Fitting a nanobody to a charged helical surface

How does a binder grip a surface where leucines lie among arginines, lysines and acidic side chains? Nonpolar groups gain from being covered, while charged and polar groups give up water at a cost unless they find a suitable partner. That is the problem posed by this largely helical site on a DUF465 domain-containing protein from Gammaproteobacteria. Nothing here was measured: all structures and outcomes come from computational prediction.

Target sequence: MQVIKIARLLGKYLERGRQRGKDELEAIDQLLHRLEGRRDHLQHRLLTEKRACKQKRLKAELKIVEMKLKKGMKRRQAFSKVEHR

Starting nanobody: QVQLQESGGGLVQPGGSLRLSCTASESISSLLAVGWYRQISGKERELVARIIIRNDRTDYSDSVKGRFTITRDNTKNTVYLQMNSLKRGDTAVYYCNAHQRLLFSTEEIWGQGTQVTVSS

Backbone model:
Amino acid sequence: MQVIKIARLLGKYLERGRQRGKDELEAIDQLLHRLEGRRDHLQHRLLTEKRACKQKRLKAELKIVEMKLKKGMKRRQAFSKVEHR
Amino acid sequence: QVQLQESGGGLVQPGGSLRLSCTASESISSLLAVGWYRQISGKERELVARIIIRNDRTDYSDSVKGRFTITRDNTKNTVYLQMNSLKRGDTAVYYCNAHQRLLFSTEEIWGQGTQVTVSS
């Protein structure tokens, strides 16, 4: 019986899970960076827009981006906790 | 969120000057923008002047350009509106306004307003 072979298969399995977690965390961070850029852009446009109908649309778009940021940050925290434990 | 307190309104003759103050309960450096709107009786509230905090860009309505100046003093957490060459048409309630970024929201905050009356 090859105890070494079982240990190697278990090591490969654990490494694949760790790499998948790292890749997903990087994807979340890239999404958060894009959402932060979109938020900054919408805030700037809102602060410079004079027309009420466009201000209303910009406020709605900004609220959606802020909700996505909130969800993404929660997911990022969950991955960070698992990664360190 | 930030709270805003206006002061400096009052009665002034045409051609006179007033300085409005807007004091924030938190650091002005942490806000996105601070400015003034006014409401002339019977009209909708309109932008008068605004300063965008990150780059000190100022915007003025066409009706006040060259007469009004917006400035800030971070040490006093105060934004000023210097109003010169006042006209009867400047009579209005003046409101301080700010935009504040919180963690997952962007808030618009208003003061209670201060009356400016230009009359002989």

Residues are numbered sequentially along each chain, not by an antibody scheme. Every mutation is in the binder, in one of its loops CDR1, CDR2 and CDR3. Each variant is compared with the parent sequence, the best design so far, and replaces it only if predicted to be better.

Is binding lost with Arg101Tyr? Prediction: yes, it declines sharply. In the parent, this CDR3 arginine forms a salt bridge with target Asp40, hydrogen bonds to Gln43 and lies against Arg39 despite their like charges. With tyrosine, the binder has no reliable placement. A bulky, rigid ring may fit poorly among these polar side chains.

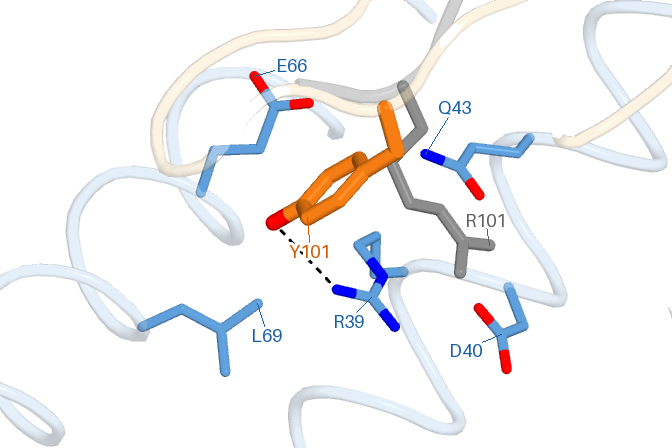
Arg101Tyr near target Arg39, Asp40 and Gln43, with the old side chain gray, the new one orange and target residues blue. Only one of the repeated predictions is pictured each time, with dashes for its possible hydrogen bonds; the description keeps to bonds found in a majority of the models.

What happens to binding in the His99Trp/Leu103Arg variant? Prediction: it likely goes up. In CDR3, His99 touches target Leu47, whereas tryptophan also reaches Leu46 and Lys59. Position 103 only grazes target Arg39 with either side chain. In CDR1, Leu32 shifts from target Gln43 to Leu47, and Ala33 loses its packing there. Broader coverage of the leucines is a plausible cause, though the two mutations are not tested separately. Both enter the parent sequence.

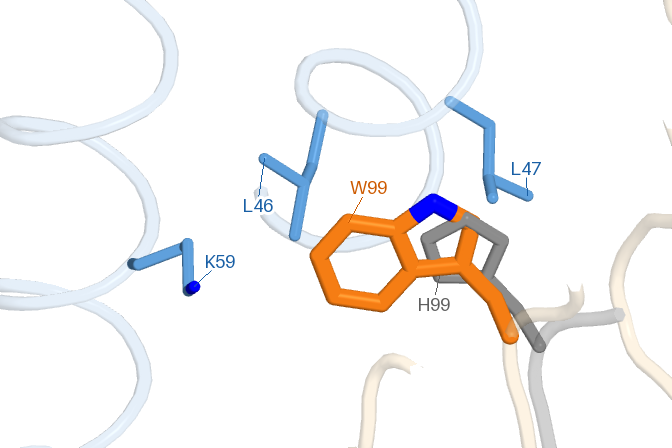
His99Trp with target Leu46, Leu47 and Lys59.

By your best estimate, does Arg57His strengthen, weaken or preserve binding? Prediction: it roughly preserves it. This CDR2 arginine merely brushes target Thr48, and histidine makes no lasting contact, so there is probably little to lose. The parent keeps Arg57.

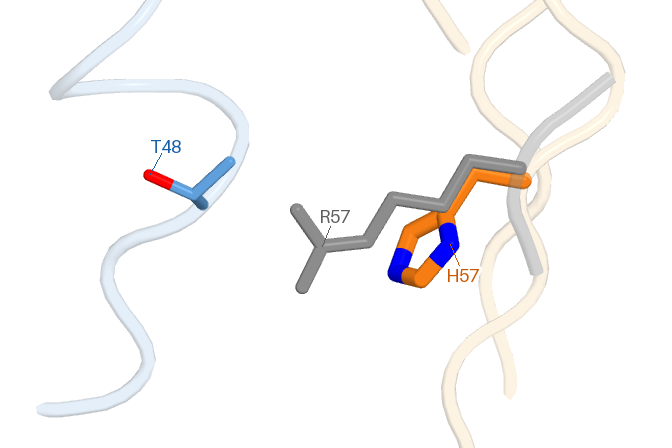
Arg57His with target Thr48.

Does Ser105Asn leave binding intact? Prediction: no, it impairs binding. Both serine and asparagine at this CDR3 position sit at the fringe of target Glu66, so the contacts do not explain the decline.

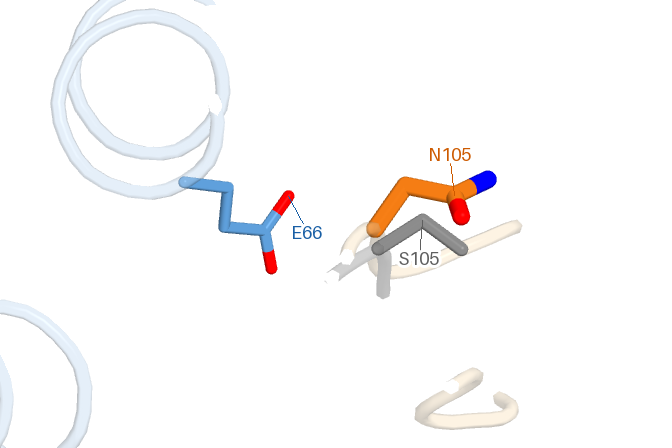
Ser105Asn with target Glu66.

Suppose someone claims that Trp99Glu binds better than the parent sequence. Do you agree? Prediction: disagree, it binds far worse. Tryptophan covers target Leu46, Leu47 and Lys59, while the glutamate variant finds no convincing position. Pairing with the lysine might seem attractive, but a carboxylate beside the leucines would probably lose water and offer little packing in return.

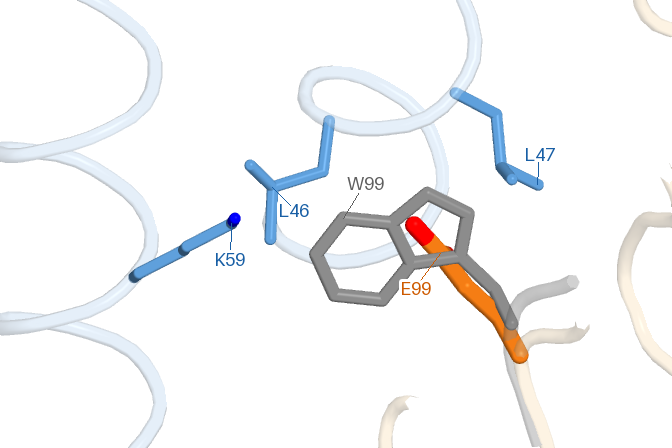
Trp99Glu with target Leu46, Leu47 and Lys59.

After Arg103Leu/Ser105Gly, does the binder hold the target more or less tightly? Prediction: much less tightly, it seems. These CDR3 positions still just skim target Arg39 and Glu66, respectively, but Phe104 between them loses its contact with target Leu69. Glycine may loosen the loop, although the return to leucine could also contribute.

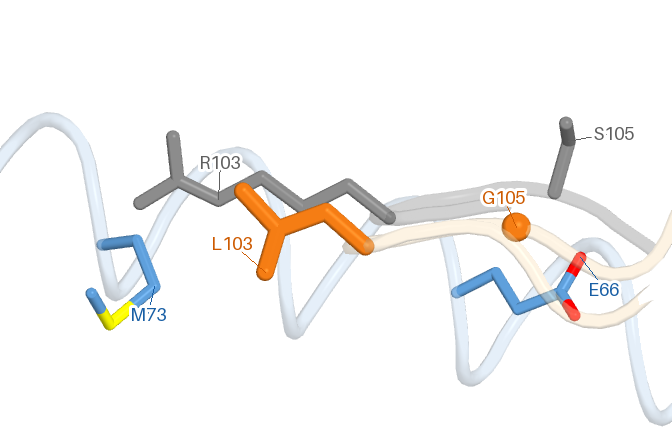
Arg103Leu/Ser105Gly with target Glu66 and Met73.

Is binding lost with Arg101Lys/Ser105Gly? Prediction: yes, it falls steeply. Lysine remains near the positive charge of target Arg39 but lacks arginine's bonds to Asp40 and Gln43. Binder Ile52 gains packing on target Leu47, and Gly105 hardly meets Glu66. Uncompensated repulsion could be responsible, but so could the glycine, which this variant shares with the previous one.

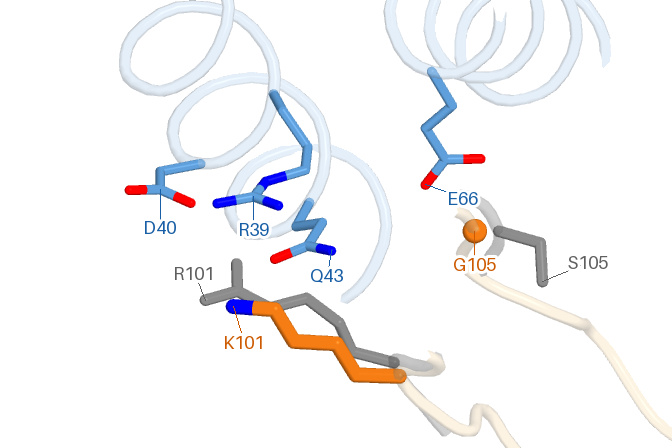
Arg101Lys/Ser105Gly with target Arg39, Asp40, Gln43 and Glu66.

What happens to binding in the Arg50His/Arg101Thr variant? Prediction: it likely stays put. In CDR2, Arg50 donates a hydrogen bond to the backbone of target Leu47, a residue that histidine scarcely reaches. Thr101 keeps the hydrogen bond to target Gln43, and binder Leu32 now packs there too. The salt bridge to Asp40 disappears, but so does the like charge beside Arg39, and these effects may offset each other. Neither mutation is kept.

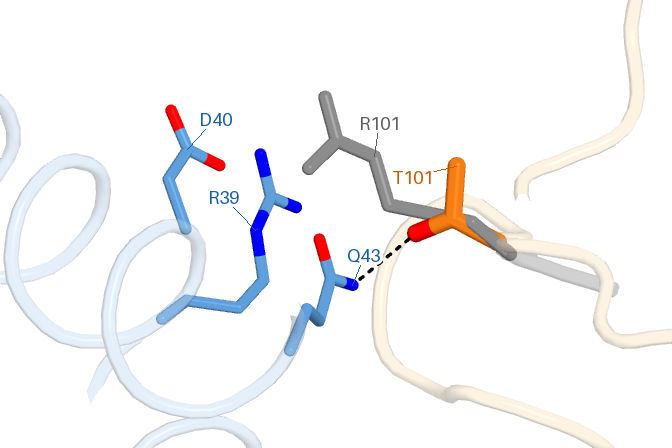
Arg101Thr with target Arg39, Asp40 and Gln43.

Would you expect Ile52Met/Arg101Pro to strengthen, weaken or preserve binding? Prediction: it preserves it, by this estimate. In CDR2, methionine rests on target Leu47, which isoleucine only brushes. Proline gives up arginine's polar bonds and its proximity to Arg39, retaining a faint touch on Gln43. Binder Leu32 and Ala33 gain packing on target Gln43 and Leu47, respectively, perhaps making up the difference. The parent stays, but the salt bridge again looks dispensable in combination with another change.

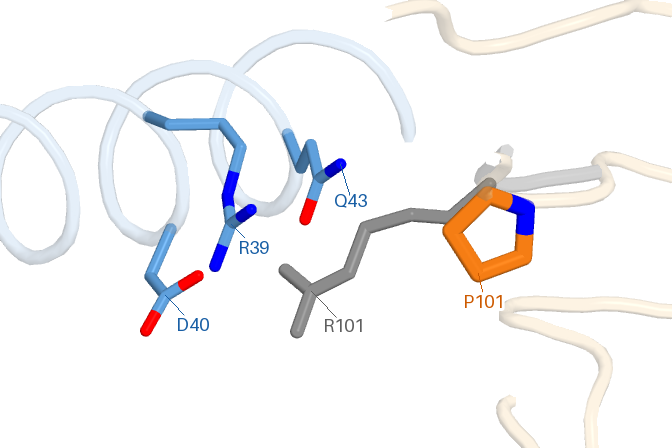
Arg101Pro with target Arg39, Asp40 and Gln43.

Does Leu32Tyr leave binding intact? Prediction: no, it weakens binding. The CDR1 leucine lies on target Leu47, and tyrosine extends to Gln43 as well. Binder Arg50, Arg101 and Arg103 also gain contacts. These additions do not account for the decline, and they show that more contact need not mean a better predicted binder.

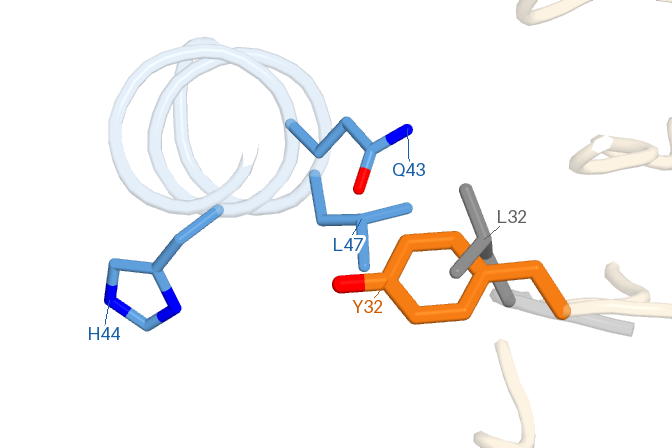
Leu32Tyr with target Gln43, His44 and Leu47.

Here is a claim: Leu32Ile/Arg50Tyr improves on the parent sequence. Agree or disagree? Prediction: disagree, it is much worse. In the parent, both positions engage target Leu47, one by packing and the other through a backbone hydrogen bond. The variant yields no trustworthy arrangement. Since Arg50 is replaceable in the histidine variant, crowding by tyrosine or isoleucine's different branching seems a likelier cause than the missing bond alone.

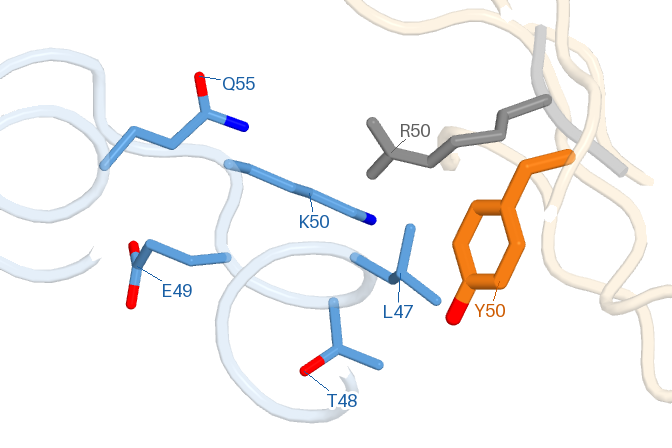
Arg50Tyr with target Leu47, Thr48, Glu49, Lys50 and Gln55.

After Arg101Trp/Ser105Pro, is the grip tighter or looser? Prediction: far looser, apparently. The modelled complex becomes too uncertain to show what replaces the bonds to target Asp40 and Gln43 or the light touch on Glu66. Tryptophan may repeat tyrosine's difficulty at 101, and proline may distort CDR3; their effects cannot be separated.

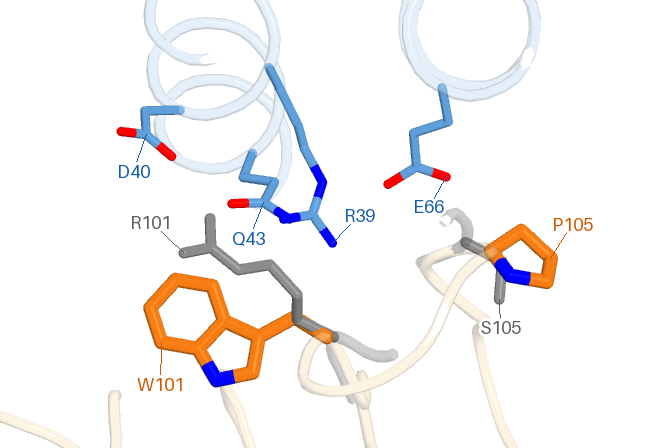
Arg101Trp/Ser105Pro with target Arg39, Asp40, Gln43 and Glu66.

Is binding lost with Ala33Ser? Prediction: no, it is preserved. Both small side chains at this CDR1 position make only glancing contact with target Leu47, so the added hydroxyl probably matters little. The parent retains alanine.

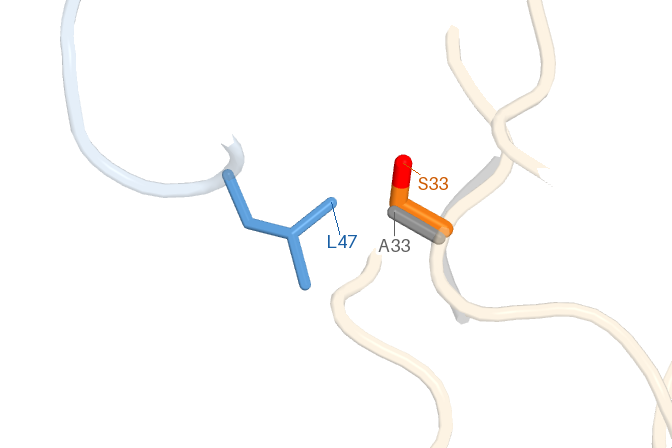
Ala33Ser with target Leu47.

What happens to binding in the Leu32Val/Trp99Gly variant? Prediction: it likely drops a long way. Both mutations trim side chains that cover target Leu47, and glycine also removes the ring lying against Leu46 and Lys59. No dependable binding mode emerges. Loss of nonpolar coverage is a reasonable explanation, though each mutation's share is unknown.

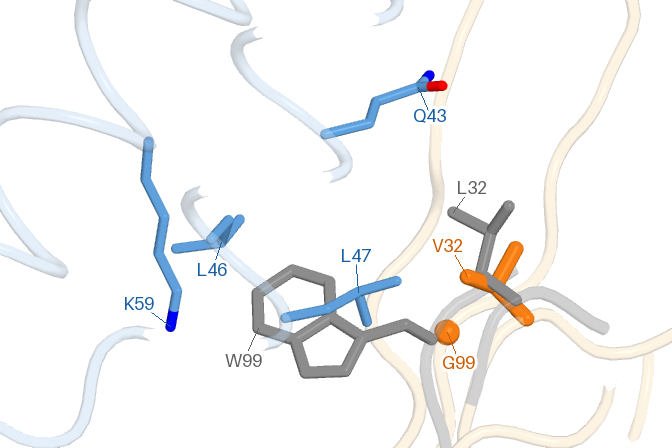
Leu32Val/Trp99Gly with target Gln43, Leu46, Leu47 and Lys59.

What is your estimate for Thr106Ile: stronger, weaker or unchanged binding? Prediction: much weaker. This CDR3 threonine hydrogen bonds to target Gln43 and Glu66 while packing against Leu62. Isoleucine keeps the Leu62 contact and a backbone hydrogen bond to Glu66, and it packs on Gln43, but it has no hydroxyl. The target's polar groups are probably left covered without the partner they had.

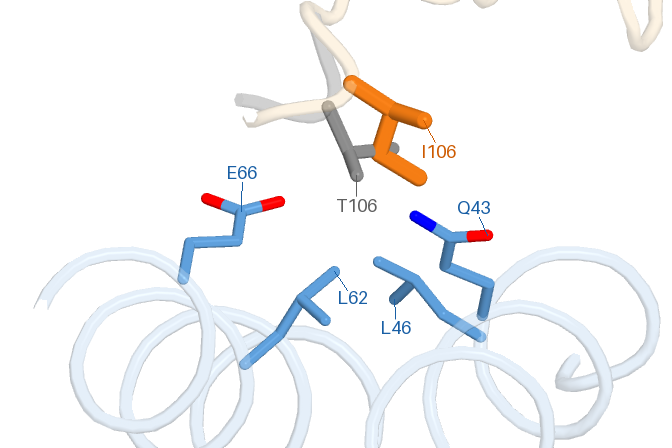
Thr106Ile with target Gln43, Leu46, Leu62 and Glu66.

Does Trp99Phe leave binding intact? Prediction: yes, and it improves it. Phenylalanine covers target Leu46, Leu47 and Lys59 just as tryptophan does. Meanwhile CDR2 engages more closely: Arg50 adds a hydrogen bond to the backbone of target Glu49, Ile52 packs on Leu47, and Arg57 meets Thr48. The smaller ring may let the neighboring loop settle against the target. This mutation is carried forward.

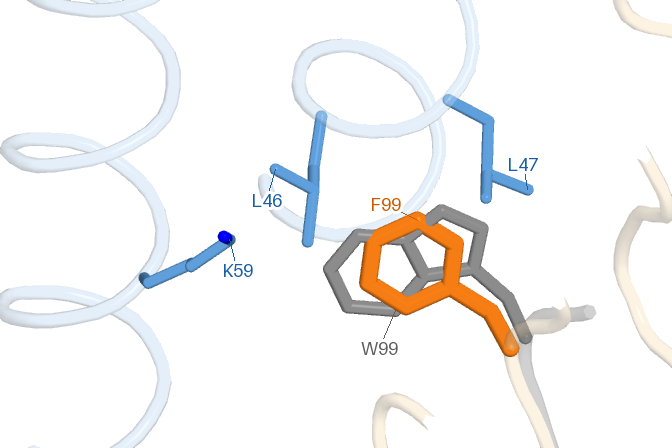
Trp99Phe with target Leu46, Leu47 and Lys59.

The best design overall is therefore His99Phe/Leu103Arg relative to the start. It is predicted to bind better than the starting nanobody, with moderate confidence in the modelled interface.

Final sequence: QVQLQESGGGLVQPGGSLRLSCTASESISSLLAVGWYRQISGKERELVARIIIRNDRTDYSDSVKGRFTITRDNTKNTVYLQMNSLKRGDTAVYYCNAFQRLRFSTEEIWGQGTQVTVSS

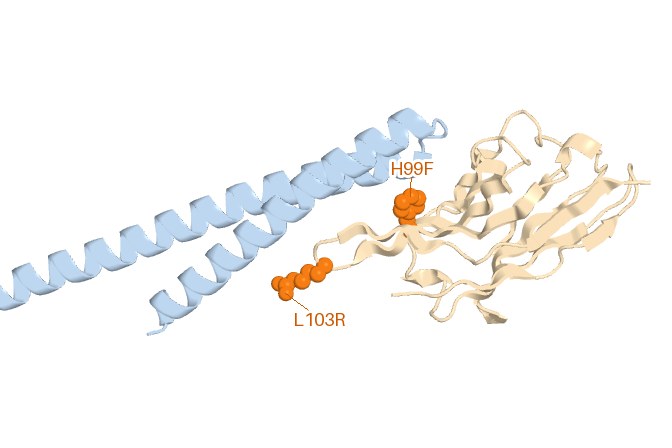
The final complex, with the target pale blue, the binder pale orange and side chains that differ from the start as orange spheres.

What does this target want from a binder? The predictions favor an aromatic ring at binder position 99 over target Leu46, Leu47 and Lys59, with phenylalanine ahead of tryptophan and glutamate strongly disfavored. They favor leucine at 32 beside that patch, and threonine at 106, whose hydroxyl serves target Gln43 and Glu66. Phe104 covers target Leu69, Lys70 and Met73 in the model, although no variant tests its replacement.

At binder position 101, arginine suits the polar patch around target Asp40 and Gln43. Compact threonine or proline is tolerated alongside a second mutation, while large aromatics are best avoided. Arg50 supplies hydrogen bonds to the target backbone but does not appear indispensable, and positions 33 and 57 accept the substitutions tried. Finally, the predictions favor keeping Ser105: despite its modest contact with the target, every variant that replaces it fares worse.